The target was the protein annotated as Co-chaperone DjlA N-terminal domain-containing protein, from bacteria. Its site was largely helical, with hydrophobic residues set among polar and positively charged ones. The binder was a 115-residue nanobody, numbered sequentially along its chain.

Target sequence: MFRLKAKKDETKVILNATCLLLKVAEADQTITTDEIKITKEIISDFFDVDSDKIDLVIKNAKEANQVSTDLFESGSVLNDYFSIQDKIDFILSIYEVAYIDNNFDFLERHVITQILNIFNLDKNKIKKINKQFGNKLL

Starting nanobody: QVQLQESGGGLVQAGGSLRLSCAVSGIDISDYDMYWYRQAPGKQRELVAIIDVVDITMYADSAKGRFTISRDNTKNTVYLQMDNLKPEDTAVYYCNAFSNKGEYWGQGTQVTVSS

Folding the sequences together gives this model.
């Protein structure tokens, strides 16, 4: 399935993708029930993860984030696995987490900006993503 | 060796203006997201402004409408124009560069706003 481009190392990719989504959700130091719910839906849809396994994925990602605060580690794993289109699709999912409560705040935007840079997308693709979902504070 | 050197800080009266500069060597800032942070005594460091690799700018609420981040890639320098300064803007201001190649910090420049 094209949605699941990762091969036998899907567990590592799914873990790090979930870590990034949760870091966006916790950018203002609170993770809401709605943010957890949308994170589960994104991971289930993006990676076709069974519903009986999604809670364990969330638990493991929370534990991994407590040990490591470095976005670069998680982003580098995804950068090696994702096609350019996968990166774009995942960034769109990250924006969905950030907008779930209609309160897209400066700290969430900061985290997303760092993720965009880690994905090493060319500047034209960054401009397109920002134009589609960019919320310029000025 | 990568060096970020802030300058332009100092003492200014409330309502005044300052322009901070961050001169960078050892990297090409056109490949980096550039940030200004500040830290007041006894407080946590806080993010003030961002200019990303495609020149999209973003500001904390406390800076919005008063501060302007910019860059000159030909001089490898980032700026923070600070207008209508308030005593609560008193802090050490730090320049930061971030990319998938690394993260670098300057040593900071003191801004003091007197009432």

All structures and binding effects described here were computed, not measured. Each variant was compared with the baseline, the best design up to that point.

## Variant 1

The first variant changed V to E at position 54 and M to Y at position 58, both in CDR2. V54 had rested against target K123, I126 and K127, and M58 against target F106, R109 and T113. The variant was predicted to be a worse binder than the baseline. No reliable complex emerged. Glutamate may have suited I126 poorly despite the nearby lysines, but the two effects could not be separated.

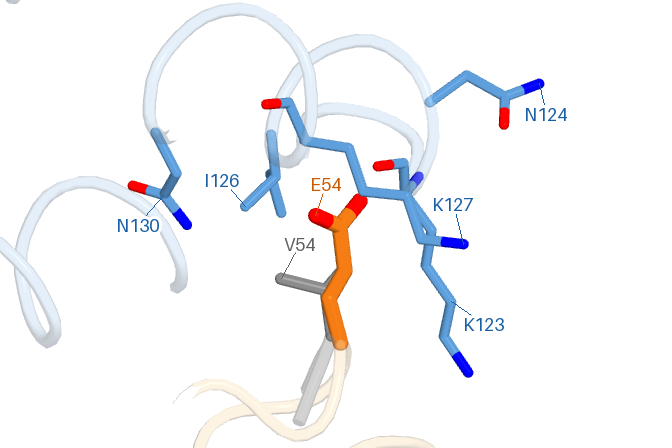
V to E at position 54, overlaid on the baseline pose near target K123, I126 and K127, with the old side chain gray, the new orange and the target blue. In every panel, a dashed line is a polar contact in that particular model; the description keeps to bonds found in a majority of the models.

## Variant 2

The substitution M to I at position 58 altered the side chain facing target F106, R109 and T113. The modelled complex became less stable. Its geometry was uncertain, but isoleucine, shorter and branched near the backbone, may have lacked the reach of methionine.

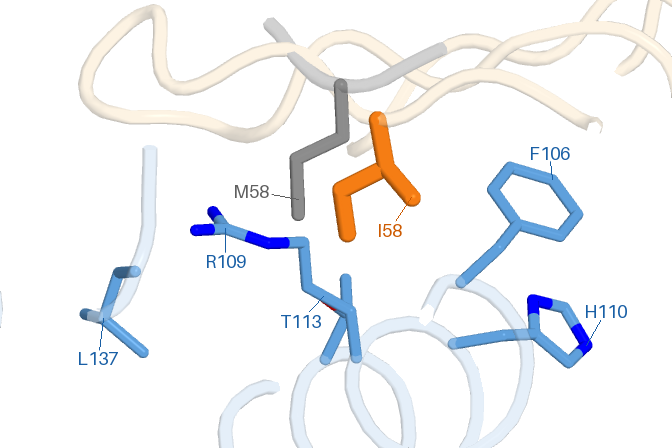
M to I at position 58, with target F106, R109 and T113.

## Variant 3

This variant combined V to Q at position 54 with F to L at position 98. V54 had met target K123, I126 and K127, while F98, in CDR3, had met target Q114 and I118. Affinity was estimated to be lower than the baseline's. No dependable pose was found. Either added polarity beside I126 or removal of the ring could have weakened hydrophobic packing.

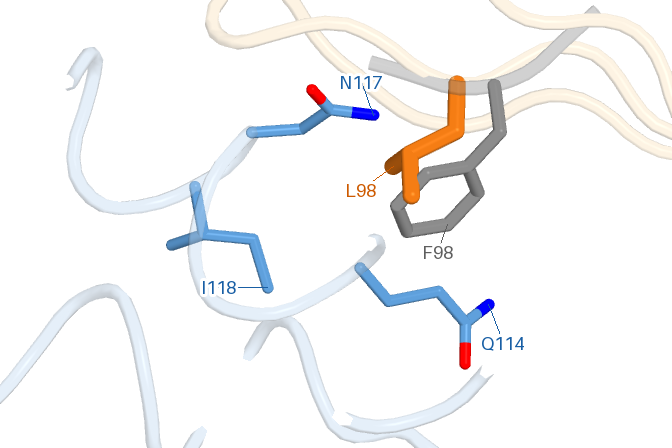
F to L at position 98, with target Q114, N117 and I118.

## Variant 4

Here D to N at position 33, in CDR1, accompanied M to Y at position 58. D33 had hydrogen-bonded to target N117, and M58 had lain against target F106, R109 and T113. Predicted binding rose sharply, and both substitutions entered the baseline.

N33 hydrogen-bonded to the backbone of target T113, and Y58 lay against F106 and R109. Elsewhere, binder Y35 and Y37 gained hydrogen bonds to target T113 and H110 respectively, and binder F98 reached target F72. Asparagine can donate a hydrogen bond where charged aspartate cannot, which may have helped seat the interface. Neither substitution could be credited alone, although tyrosine at 58 now seemed unlikely to explain variant 1 by itself.

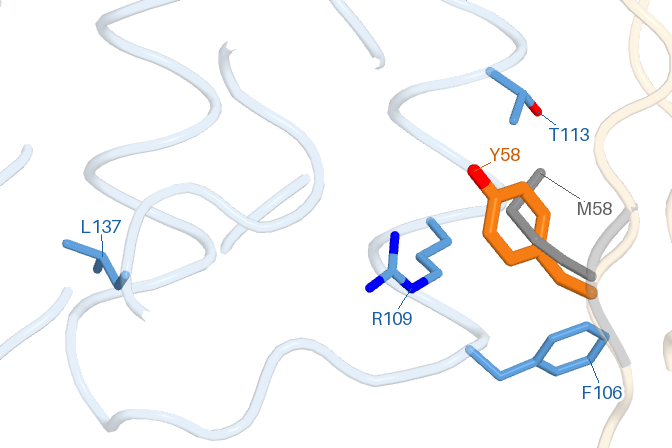
M to Y at position 58, with target F106, R109 and T113.

## Variant 5

The substitutions were Y to R at position 35 and N to D at position 100. Y35 had contacted target H110 and hydrogen-bonded to T113. N100 had touched target I118 and hydrogen-bonded to N120 and, through its backbone, N117. The pair amounted to a large predicted loss. The binder could not be placed reliably, perhaps because charges were unwelcome among these neutral contacts.

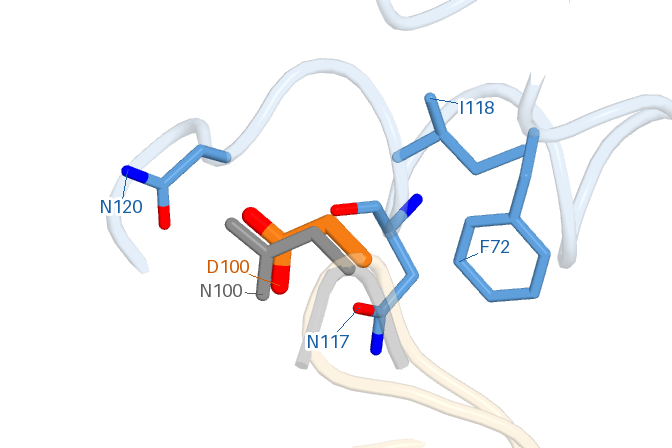
N to D at position 100, overlaid on the baseline pose near target N117, I118 and N120.

## Variant 6

Y to F at position 58 was paired with F to M at position 98. Y58 had adjoined target F106 and R109, and F98 had adjoined target F72, Q114 and I118. Computed affinity was much lower than the baseline's. The pose was unresolved. Losing the ring at 98 was a plausible cause, though the missing hydroxyl at 58 could also have mattered.

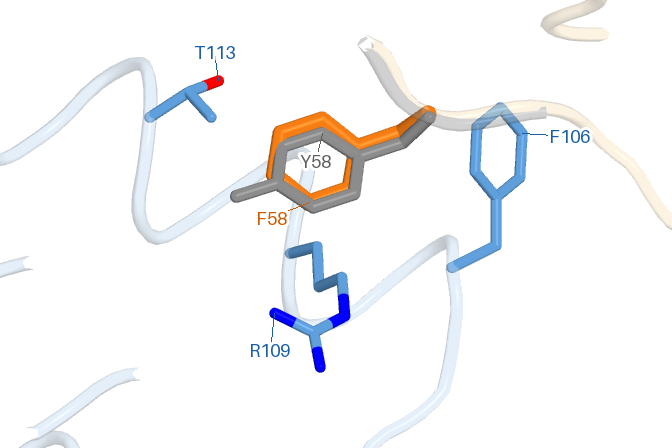
Y to F at position 58, overlaid on the baseline pose near target F106, R109 and T113.

## Variant 7

This variant carried S to N at position 30 and I to L at position 50. The S30 backbone had hydrogen-bonded to target K123, and I50 had leaned on target F106 and H110. It was predicted to be a far worse binder. No trustworthy arrangement was obtained, and the earlier contacts did not explain so large an effect from such modest changes.

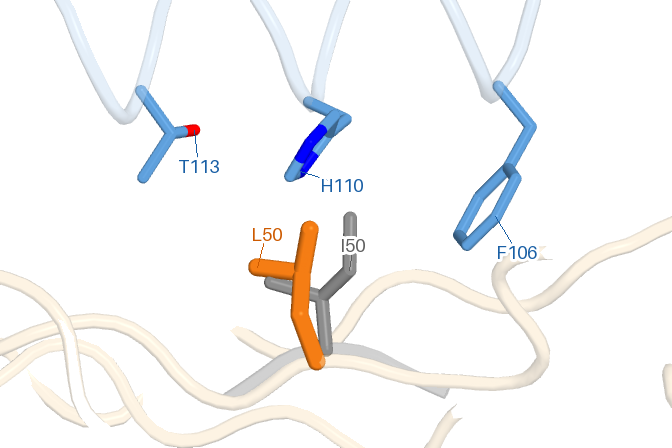
I to L at position 50, with target F106, H110 and T113.

## Variant 8

The substitution G to V at position 102 added a side chain in CDR3, where glycine had only grazed target F72. The modelled complex became much less stable. It had no well-defined pose. Glycine permits backbone angles that valine resists, so the loop may have been distorted or crowded.

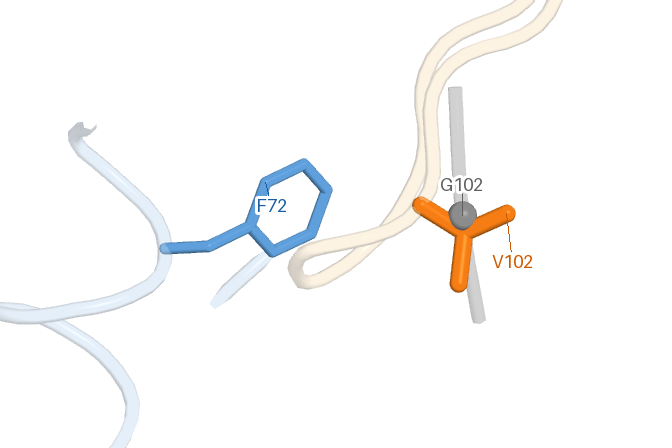
G to V at position 102, overlaid on the baseline pose near target F72.

## Variant 9

F to I at position 98 came with G to S at position 102. F98 had contacted target F72, Q114 and I118, and G102 had brushed F72. Estimated affinity fell far below the baseline's. Placement was again uncertain. Even serine may have strained the loop, or isoleucine may have covered too little of the ring's footprint.

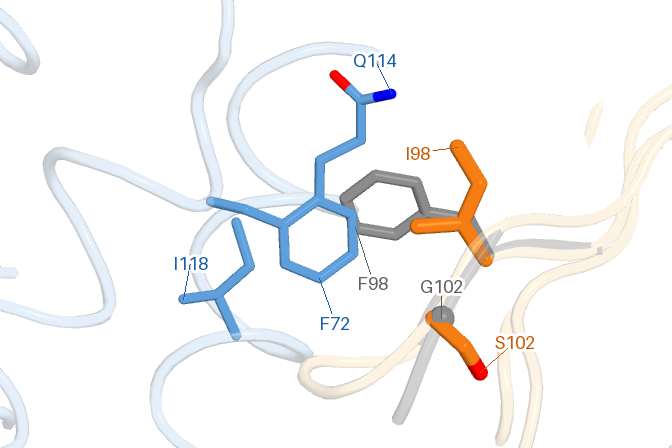
F to I at position 98 and G to S at position 102, overlaid on the baseline pose near target F72, Q114 and I118.

## Variant 10

The substitution V to F at position 53 enlarged a CDR2 residue that had scarcely reached target N117, K123 and I126. Predicted binding went up, and F53 joined the baseline.

The ring settled against target L116, N117, K123 and I126, while binder N33 gained packing with target T113 and N117 and a hydrogen bond to N117. Since this was the only substitution, the gain belonged to it. Phenylalanine probably filled space that valine had left open, covering the leucine, the isoleucine and the hydrocarbon stem of the lysine.

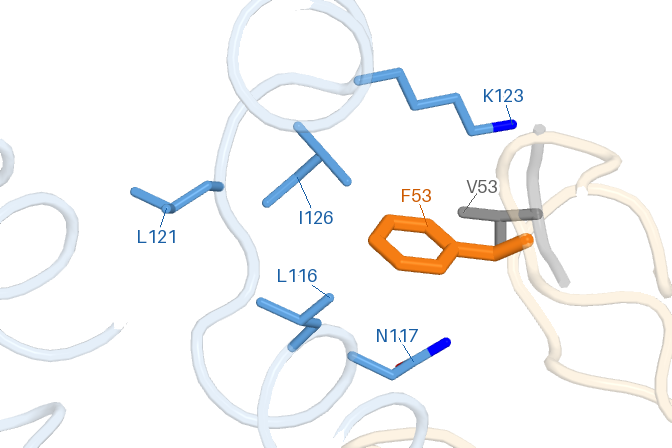
V to F at position 53, with target L116, N117, K123 and I126.

## Variant 11

This variant changed N to F at position 33 and F to M at position 53. N33 had hydrogen-bonded to target N117 and the T113 backbone, and F53 had covered target L116, N117, K123 and I126. The result was a large predicted loss. No credible complex formed in the model. Phenylalanine could not reproduce the amide's hydrogen bonds, and flexible methionine may have been a poor substitute for a ring.

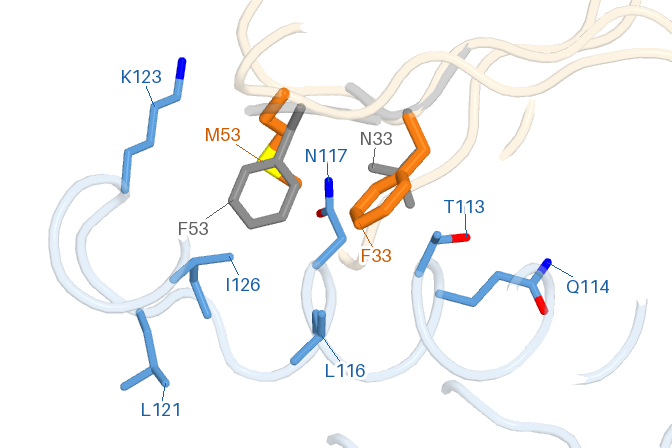
N to F at position 33 and F to M at position 53, overlaid on the baseline pose near target T113, L116, N117 and I126.

## Variant 12

Y to R at position 35 was combined with D to S at position 52. Y35 had contacted target H110 and hydrogen-bonded to T113, which D52 also touched. Computed affinity was much lower. The orientation remained undetermined. Arginine at 35, shared with variant 5, was the likelier cause, though it was never tested alone.

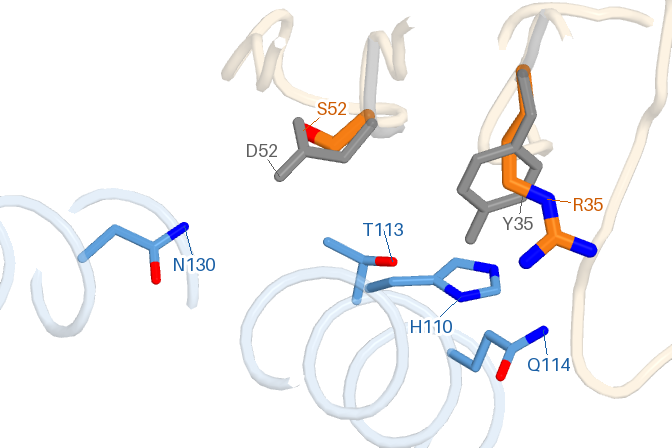
Y to R at position 35 and D to S at position 52, overlaid on the baseline pose near target H110, T113 and N130.

## Variant 13

The substitution N to R at position 33 replaced the amide bonded to target N117 and the T113 backbone. The variant was predicted to bind far worse than the baseline. No convincing pose was found. Arginine can donate hydrogen bonds but, like phenylalanine, was probably too bulky so close to the target helix.

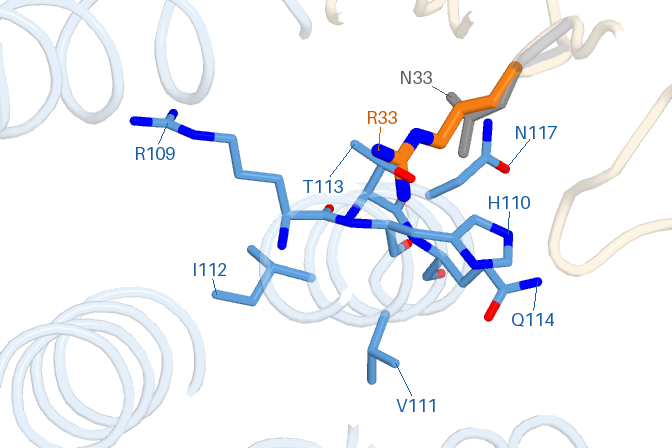
N to R at position 33, overlaid on the baseline pose near target T113, Q114 and N117.

## Variant 14

Here D to N at position 31 accompanied D to S at position 52. D31 had formed a salt bridge with target K123 and a backbone hydrogen bond to N117, and D52 had rested on target T113. The modelled complex became more stable, and both substitutions were carried forward.

N31 kept the backbone bond and hydrogen-bonded to K123, while S52 made only faint contact with T113. Binder I56 reached target L138, although binder N33 lost its contacts with target N117. Removing two carboxylates may have lowered the cost of shedding water, but their contributions were not separated. This result also pointed further toward arginine in variant 12.

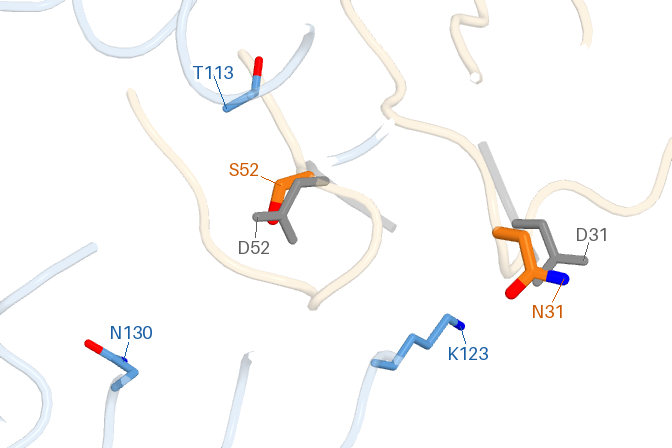
D to N at position 31 and D to S at position 52, with target T113, K123 and N130.

## Variant 15

The substitutions were Y to N at position 35 and F to G at position 98. Y35 had engaged target H110 and T113, and F98 target F72, Q114 and I118. Estimated affinity was far lower than the baseline's. The complex could not be modelled reliably, and removing two rings probably stripped away much of the packing.

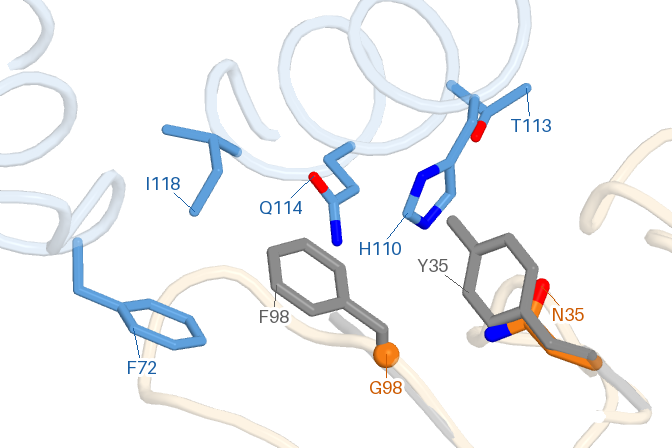
Y to N at position 35 and F to G at position 98, overlaid on the baseline pose near target F72, H110, T113 and I118.

## Variant 16

F to H at position 53 was paired with Y to W at position 58. F53 had covered target L116, N117, K123 and I126, and Y58 target F106, R109, T113 and L138. Predicted binding dropped steeply. No secure pose emerged. Histidine may have been too polar for its surroundings, or tryptophan too large.

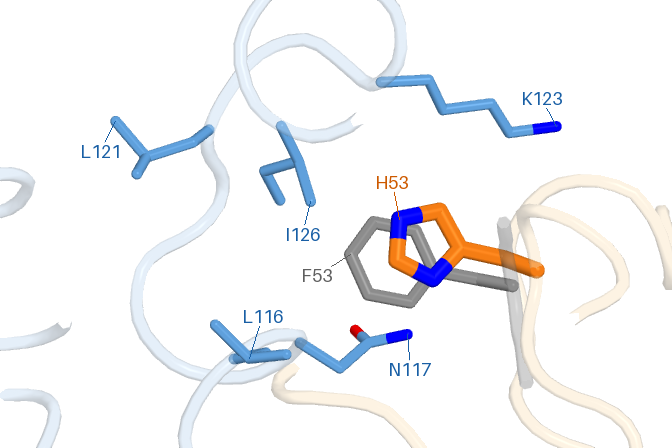
F to H at position 53, overlaid on the baseline pose near target L116, N117, K123 and I126.

## The resulting design

Variant 14 was the best overall, with a confidently modelled interface and predicted binding far better than at the start. It retained N31, N33, S52, F53 and Y58.

Final nanobody: QVQLQESGGGLVQAGGSLRLSCAVSGIDISNYNMYWYRQAPGKQRELVAIISFVDITYYADSAKGRFTISRDNTKNTVYLQMDNLKPEDTAVYYCNAFSNKGEYWGQGTQVTVSS

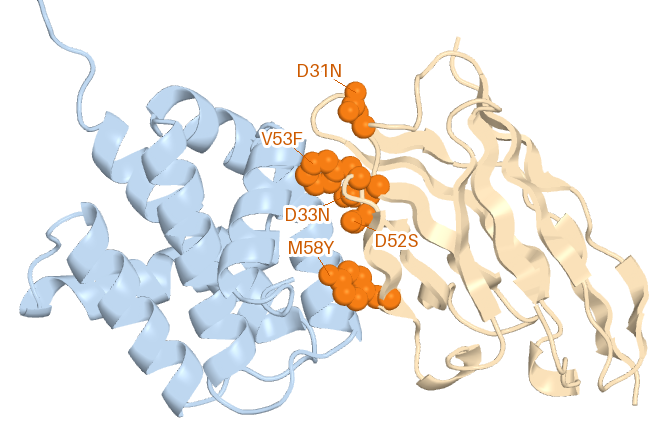
The final complex, with the target pale blue, the binder pale orange and side chains differing from the start as orange spheres.

The predictions favored aromatic binder residues along the site: F53 against target L116 and I126, Y58 against F106 and R109, Y35 and Y37 at H110, and F98 against F72 and I118. Binder L47, I50, V54, I56 and A60 supplied further hydrophobic packing. Compact, neutral polar residues suited the remaining contacts, with binder N33 at the target T113 backbone, S30 and N31 at K123, N100 at N117 and N120, and a small serine at 52.

The predictions most clearly disfavored arginine at binder position 33, isoleucine at 58 and valine in place of G102. Evidence from paired substitutions also argued, less directly, against polar residues at 54 and against replacing Y35, F53 or F98. Overall, they favored close-fitting rings and neutral hydrogen bonds over added charge.